# A nanobody against the helical face of an HI0074 subunit

A methionine sits on one of the target's helices, offering a greasy foothold among threonine, lysine and glutamate side chains. The target is an HI0074 family nucleotidyltransferase substrate-binding subunit from a Bdellovibrionales bacterium, and the binder is a 112-residue nanobody. Every structure here is modelled, and every verdict on binding is a prediction drawn from those models, not a measurement.

Target: MAKVSLIEYEKALSTLNESLELYRNSGSGSVEQRAFRDTCIQRFEFCVELAWKVSKKVMGTGSTAPKMVIREMAQNNFIDNPQLWLSFVDARNKSSHTYDEDIAAEVFTVVKMFPQEGVRLLESLKAR

Starting nanobody: EVQLVESGGGLVQAGGSLRLSCVASGIDISKVSLAWYRQPPGNERDWVATIMGRKTNYADSVKGRFTVSRDNAKNTLYLQMNSLEPEDTATYYCWDITNQIWGQGTLVTVSS

Numbering is sequential along each chain, rather than following an antibody scheme. That methionine is the target's M113, and the nanobody's W95 and I97, both in CDR3, rest against it. The nanobody's S33 and M52 lie on target T109, while its framework residues E44 and D46 form salt bridges with target R120. Each variant is built on the running best and compared with it.

## CDR2 and CDR3 along the helices

What do A59H and I97P do together? In CDR2, A59 grazes target N81, while I97 packs against target T109 and M113.

Prediction: The pair is strongly deleterious, and no reliable pose emerges. Proline may disturb CDR3, but the two changes cannot be separated here.

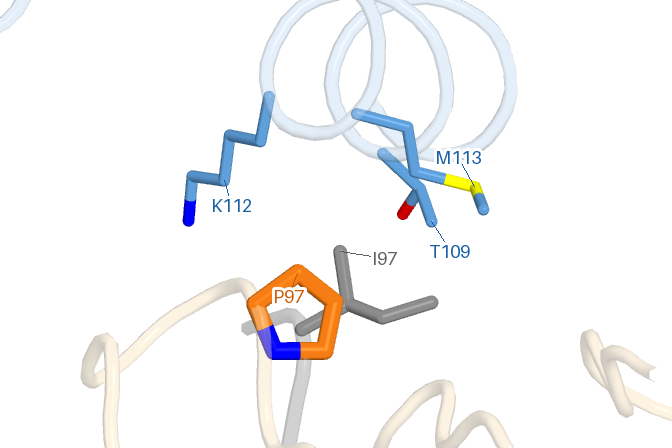
I97P overlaid on the earlier pose near target T109, K112 and M113, with the old side chain gray, the new one orange and target residues blue. Dashes in these pictures mark polar contacts in a single prediction; only those that persist from model to model count as bonds in the text.

What about N57D, at a CDR2 residue that brushes target Q83, L84 and S87?

Prediction: Affinity falls sharply, and the model cannot place the nanobody with confidence. Aspartate is nearly the same size as asparagine, so its charge may suit this uncharged patch poorly.

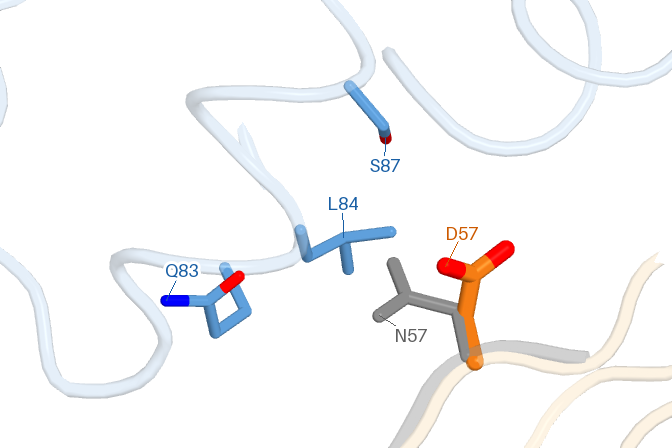
N57D overlaid on the earlier pose near target Q83, L84 and S87.

How does G53K fare, where the CDR2 glycine has no stable contact with the target?

Prediction: It comes out far ahead and becomes the running best. The lysine makes no stable contact either, so the contacts do not explain the gain.

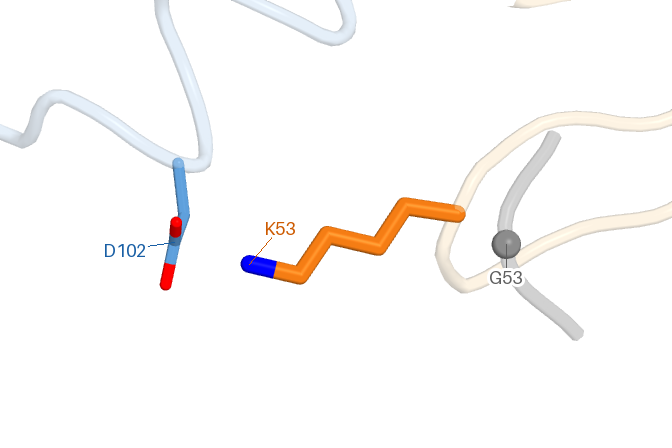
G53K with target D102.

What happens with T50Y and N57T? In CDR2, T50 lightly touches target M113, and N57 lightly touches target S87.

Prediction: The pair greatly diminishes binding in this background. With no trustworthy pose to inspect, the cause stays open.

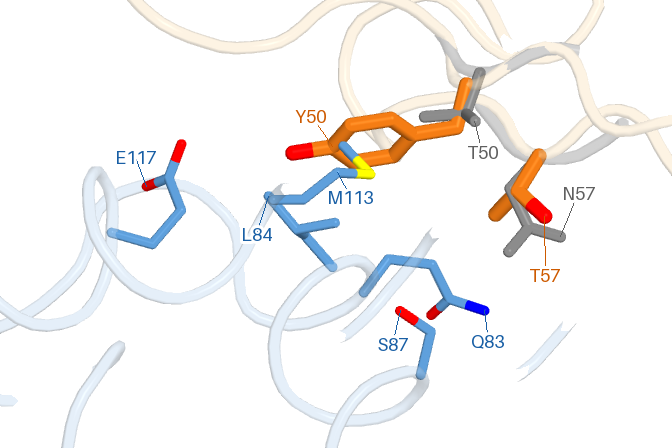
T50Y and N57T overlaid on the earlier pose near target Q83, L84, S87, M113 and E117.

## Charges at the rim

What comes of K55Q with Q100D? K55 in CDR2 sits near the like charge of target K94, and Q100 in CDR3 grazes target K112.

Prediction: The pair is beneficial and joins G53K in the running best. Q55 now brushes target E106, and D100 brushes target R24. In the framework, R45 gains a backbone hydrogen bond to target Q116 and D46 bonds to target N81, while Y37 loses its bond to target E117. D46 also trades one acidic neighbor, target D80, for another, E117. Relief of the lysine repulsion may help, though neither change is tested alone.

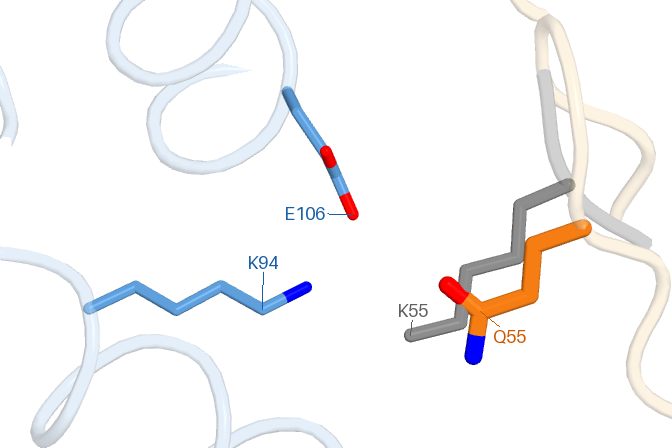
K55Q with target K94 and E106.

## The T109–M113 helix and its neighbors

What does I97P do alone? I97 now packs against target T109, K112 and M113, with a backbone hydrogen bond to K112.

Prediction: It is expected to hurt. Proline keeps the hydrogen bond and the T109 contact but stops packing on K112 and M113, and the nanobody's M52 leaves T109. The compact ring probably lacks isoleucine's reach.

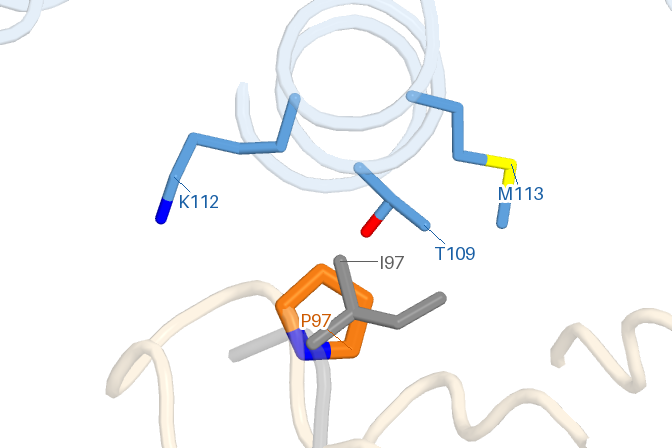
I97P with target T109, K112 and M113.

How do K53R and W95F fare? K53 just reaches target D102, and W95 lies against target K112 and M113.

Prediction: Affinity falls steeply. R53 forms a salt bridge with target D102, and the nanobody's D100 forms one with target K112, but F95 has no stable contact. The new charge pairs apparently cannot replace the larger ring's packing.

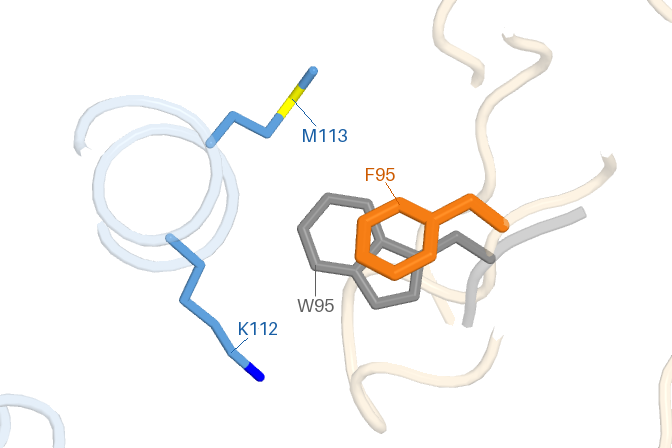
W95F with target K112 and M113.

What about Y58E with D100G? Y58 in CDR2 skims target Q83, and D100 skims target R24.

Prediction: The variant comes out far behind. E58 still skims Q83, G100 has no lasting contact, and the nanobody's W95 slips off target M113. Either change might be unsettling the central packing indirectly.

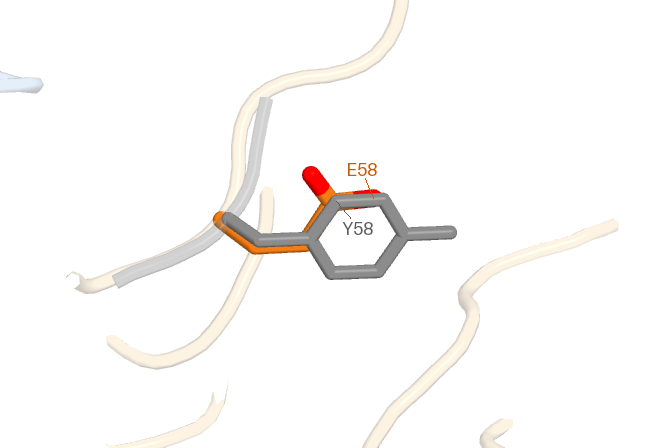
Y58E, with no target residue close enough to be drawn.

What follows from S33K and I97L? S33 in CDR1 rests on target T109, and I97 spans target T109, K112 and M113.

Prediction: The pair is highly deleterious and yields no convincing pose. Lysine may crowd T109, or leucine's different branching may fit the helix poorly.

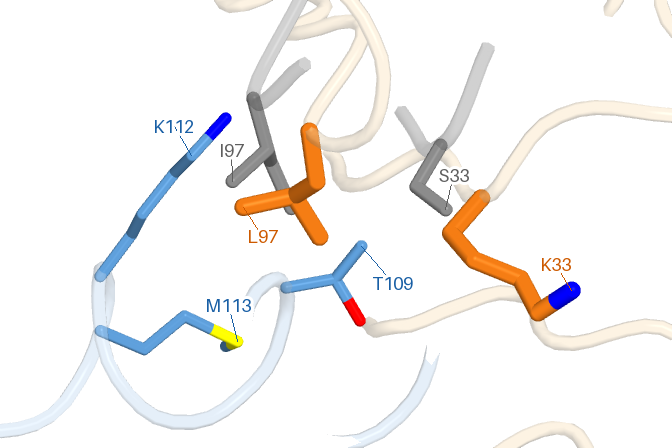
I97L and S33K with target T109, K112 and M113.

What if K53G restores the glycine, alongside N57T? K53 has only a glancing contact with target D102, as N57 does with target S87.

Prediction: The pair is neutral, and the running best stands. Neither new residue holds a contact, and the nanobody loses its T50 packing on target M113 and its D46 bond to target N81. Lysine may matter less in this background, or threonine may offset its loss.

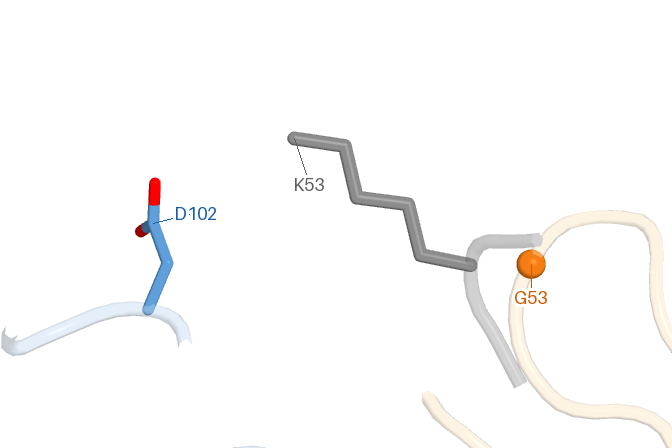
K53G with target D102.

How do N57Y and W95Q fare? N57 grazes target S87, while W95 covers target K112 and M113.

Prediction: They sharply diminish binding. Y57 packs against S87, but Q95 makes no steady contact. Losing the tryptophan's broad surface probably outweighs the new packing.

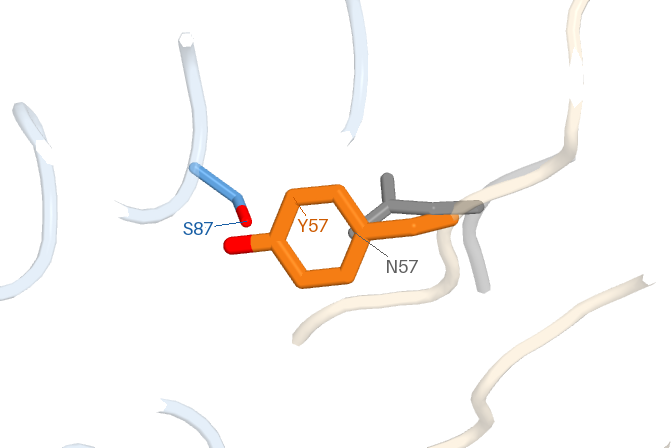
N57Y with target S87.

What about S33L with Y58F? S33 sits against target T109, and Y58 brushes target Q83.

Prediction: Affinity falls a long way. L33 still packs on T109, while F58 loses touch with Q83. Extra bulk at 33 or the missing hydroxyl at 58 could be responsible, but the contacts do not settle it.

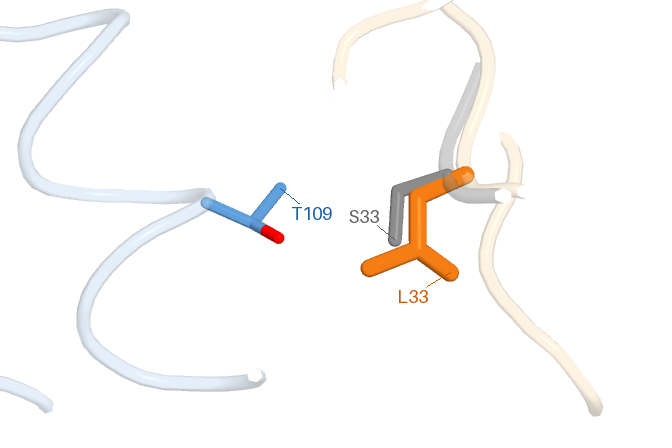
S33L with target T109.

What does W95Y do alone, at the residue lying on target K112 and M113?

Prediction: It is expected to hurt badly. Tyrosine holds no stable contact, and the nanobody's T50 also leaves M113. Phenylalanine and glutamine lose contact here too, suggesting that it takes tryptophan's fused rings to reach the helix.

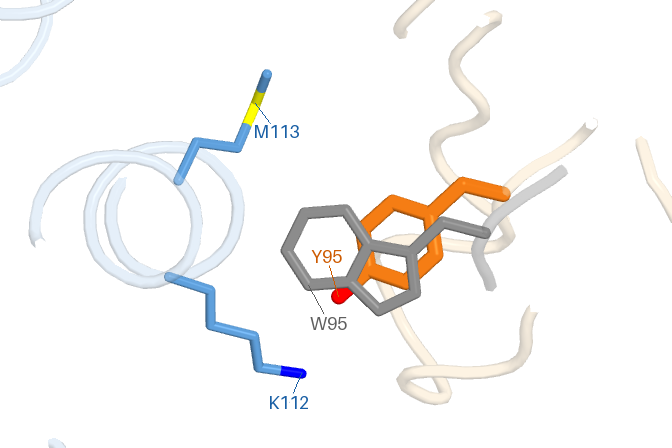
W95Y with target K112 and M113.

And M52Y, where the CDR2 methionine packs against target E106 and T109?

Prediction: It is strongly deleterious. Tyrosine keeps E106 but loses T109, the pose shifts, and the nanobody's W47 comes off target Q83. A rigid ring probably cannot settle where the flexible methionine does.

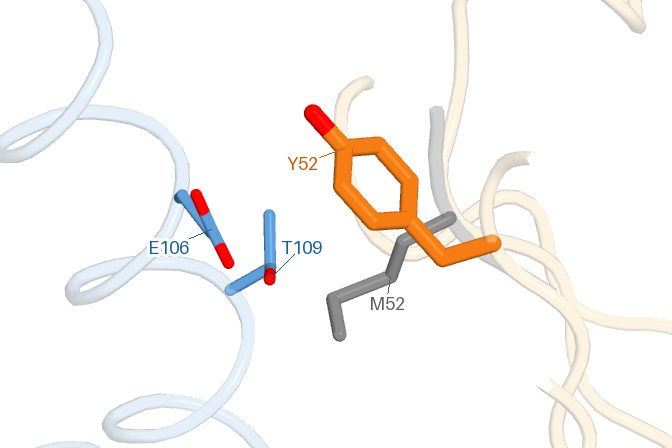
M52Y with target E106 and T109.

## The edges of the CDR loops

What do Q55L and D100G do? Q55 lightly touches target E106, and D100 lightly touches target R24.

Prediction: The variant lands far behind. Neither new residue holds a contact, although the nanobody's N57 gains a hydrogen bond to the backbone of target Q83. Both variants containing D100G fare poorly, hinting that an acid near R24 is useful, but each carries another change.

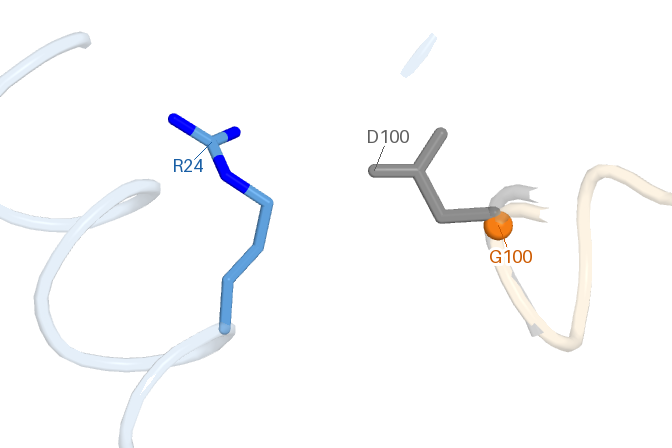
D100G with target R24.

How about S33E with N57Q? S33 lies on target T109, and N57 skims target S87.

Prediction: Affinity falls. E33 stays on T109 and Q57 grazes target Q83 and S87, but the nanobody's W47 loses its packing on Q83. The longer side chains may nudge the nanobody out of place.

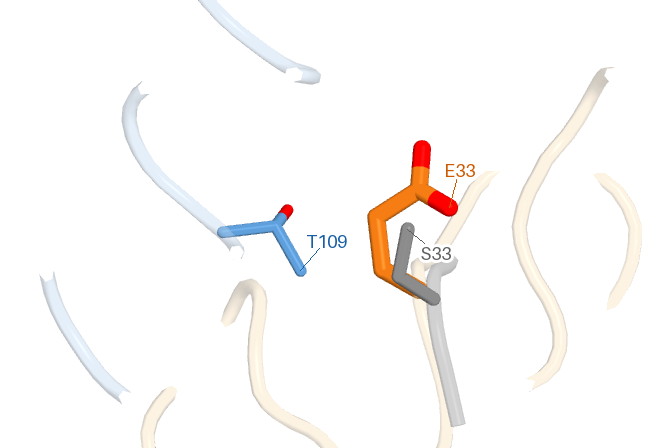
S33E with target T109.

What comes of Y58Q and N99E? Y58 brushes target Q83, and N99 in CDR3 brushes target K112.

Prediction: The pair is expected to hurt. Q58 still brushes Q83, and the nanobody's N57 bonds to that residue's backbone, but E99 forms no salt bridge with K112. These small contact shifts offer no clear explanation.

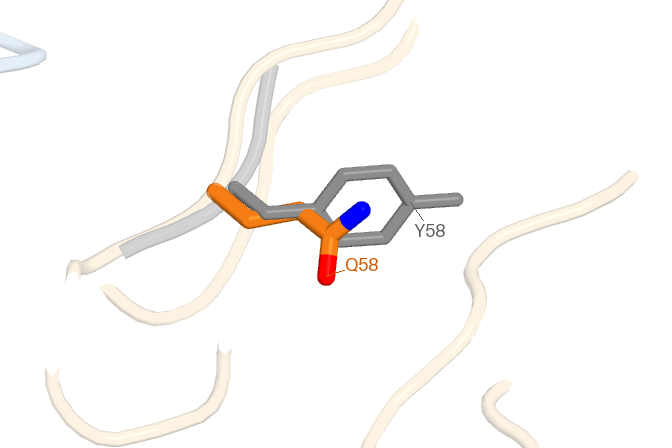
Y58Q, with no target residue near enough to be shown.

## The patch around L84 and S87

What do T50Y and N57T do with Q55 and D100 in place? T50 now packs on target M113, and N57 grazes target S87.

Prediction: The pair boosts binding and becomes the running best. Y50 packs against target L84, S87 and M113 and hydrogen-bonds to S87, while T57 brushes target Q83 and S87. The tyrosine plausibly bridges the two helices, though it is never tested without T57. The same pair comes out far behind before K55Q and Q100D, so its predicted effect depends on the background.

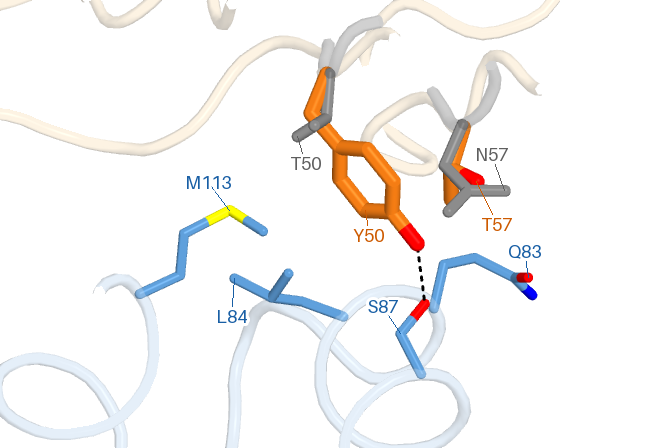
T50Y and N57T with target Q83, L84, S87 and M113.

## What this target wants

The best design overall carries T50Y, G53K, K55Q, N57T and Q100D. It has a confidently modelled interface and is predicted to bind far better than the starting nanobody.

Final nanobody: EVQLVESGGGLVQAGGSLRLSCVASGIDISKVSLAWYRQPPGNERDWVAYIMKRQTTYADSVKGRFTVSRDNAKNTLYLQMNSLEPEDTATYYCWDITNDIWGQGTLVTVSS

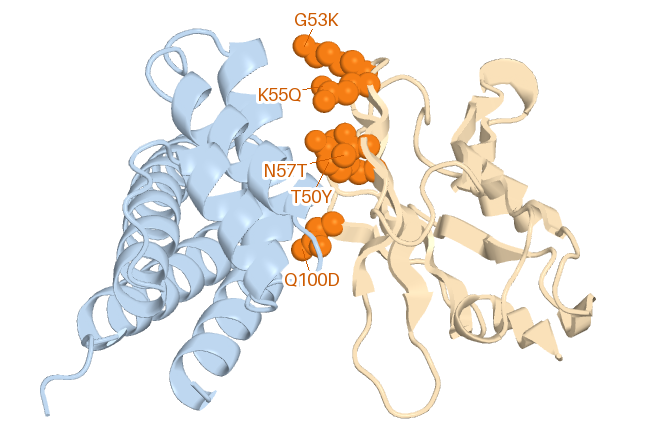
The final complex, with the target pale blue, the nanobody pale orange and the side chains that differ from the start as orange spheres.

The predictions favor close packing on the target's T109, K112 and M113, supplied by tryptophan at nanobody position 95, isoleucine at 97 and flexible methionine at 52. Serine at 33 is preferred to the larger residues tried, though all of those come with a second change. In the final background, tyrosine at 50, paired with threonine at 57, extends the packing to target L84 and S87.

Around this core, the models favor glutamine at 55 together with aspartate at 100. Lysine at 53 gives a large predicted gain at first, but may be dispensable later. The framework is never varied, yet it supplies W47 against target N81, Q83 and L84, and the E44 and D46 salt bridges to target R120.

The predictions argue against smaller side chains at 95, proline at 97, tyrosine at 52 and aspartate at 57. They also disfavor giving up packing on the central helix in exchange for salt bridges at the rim.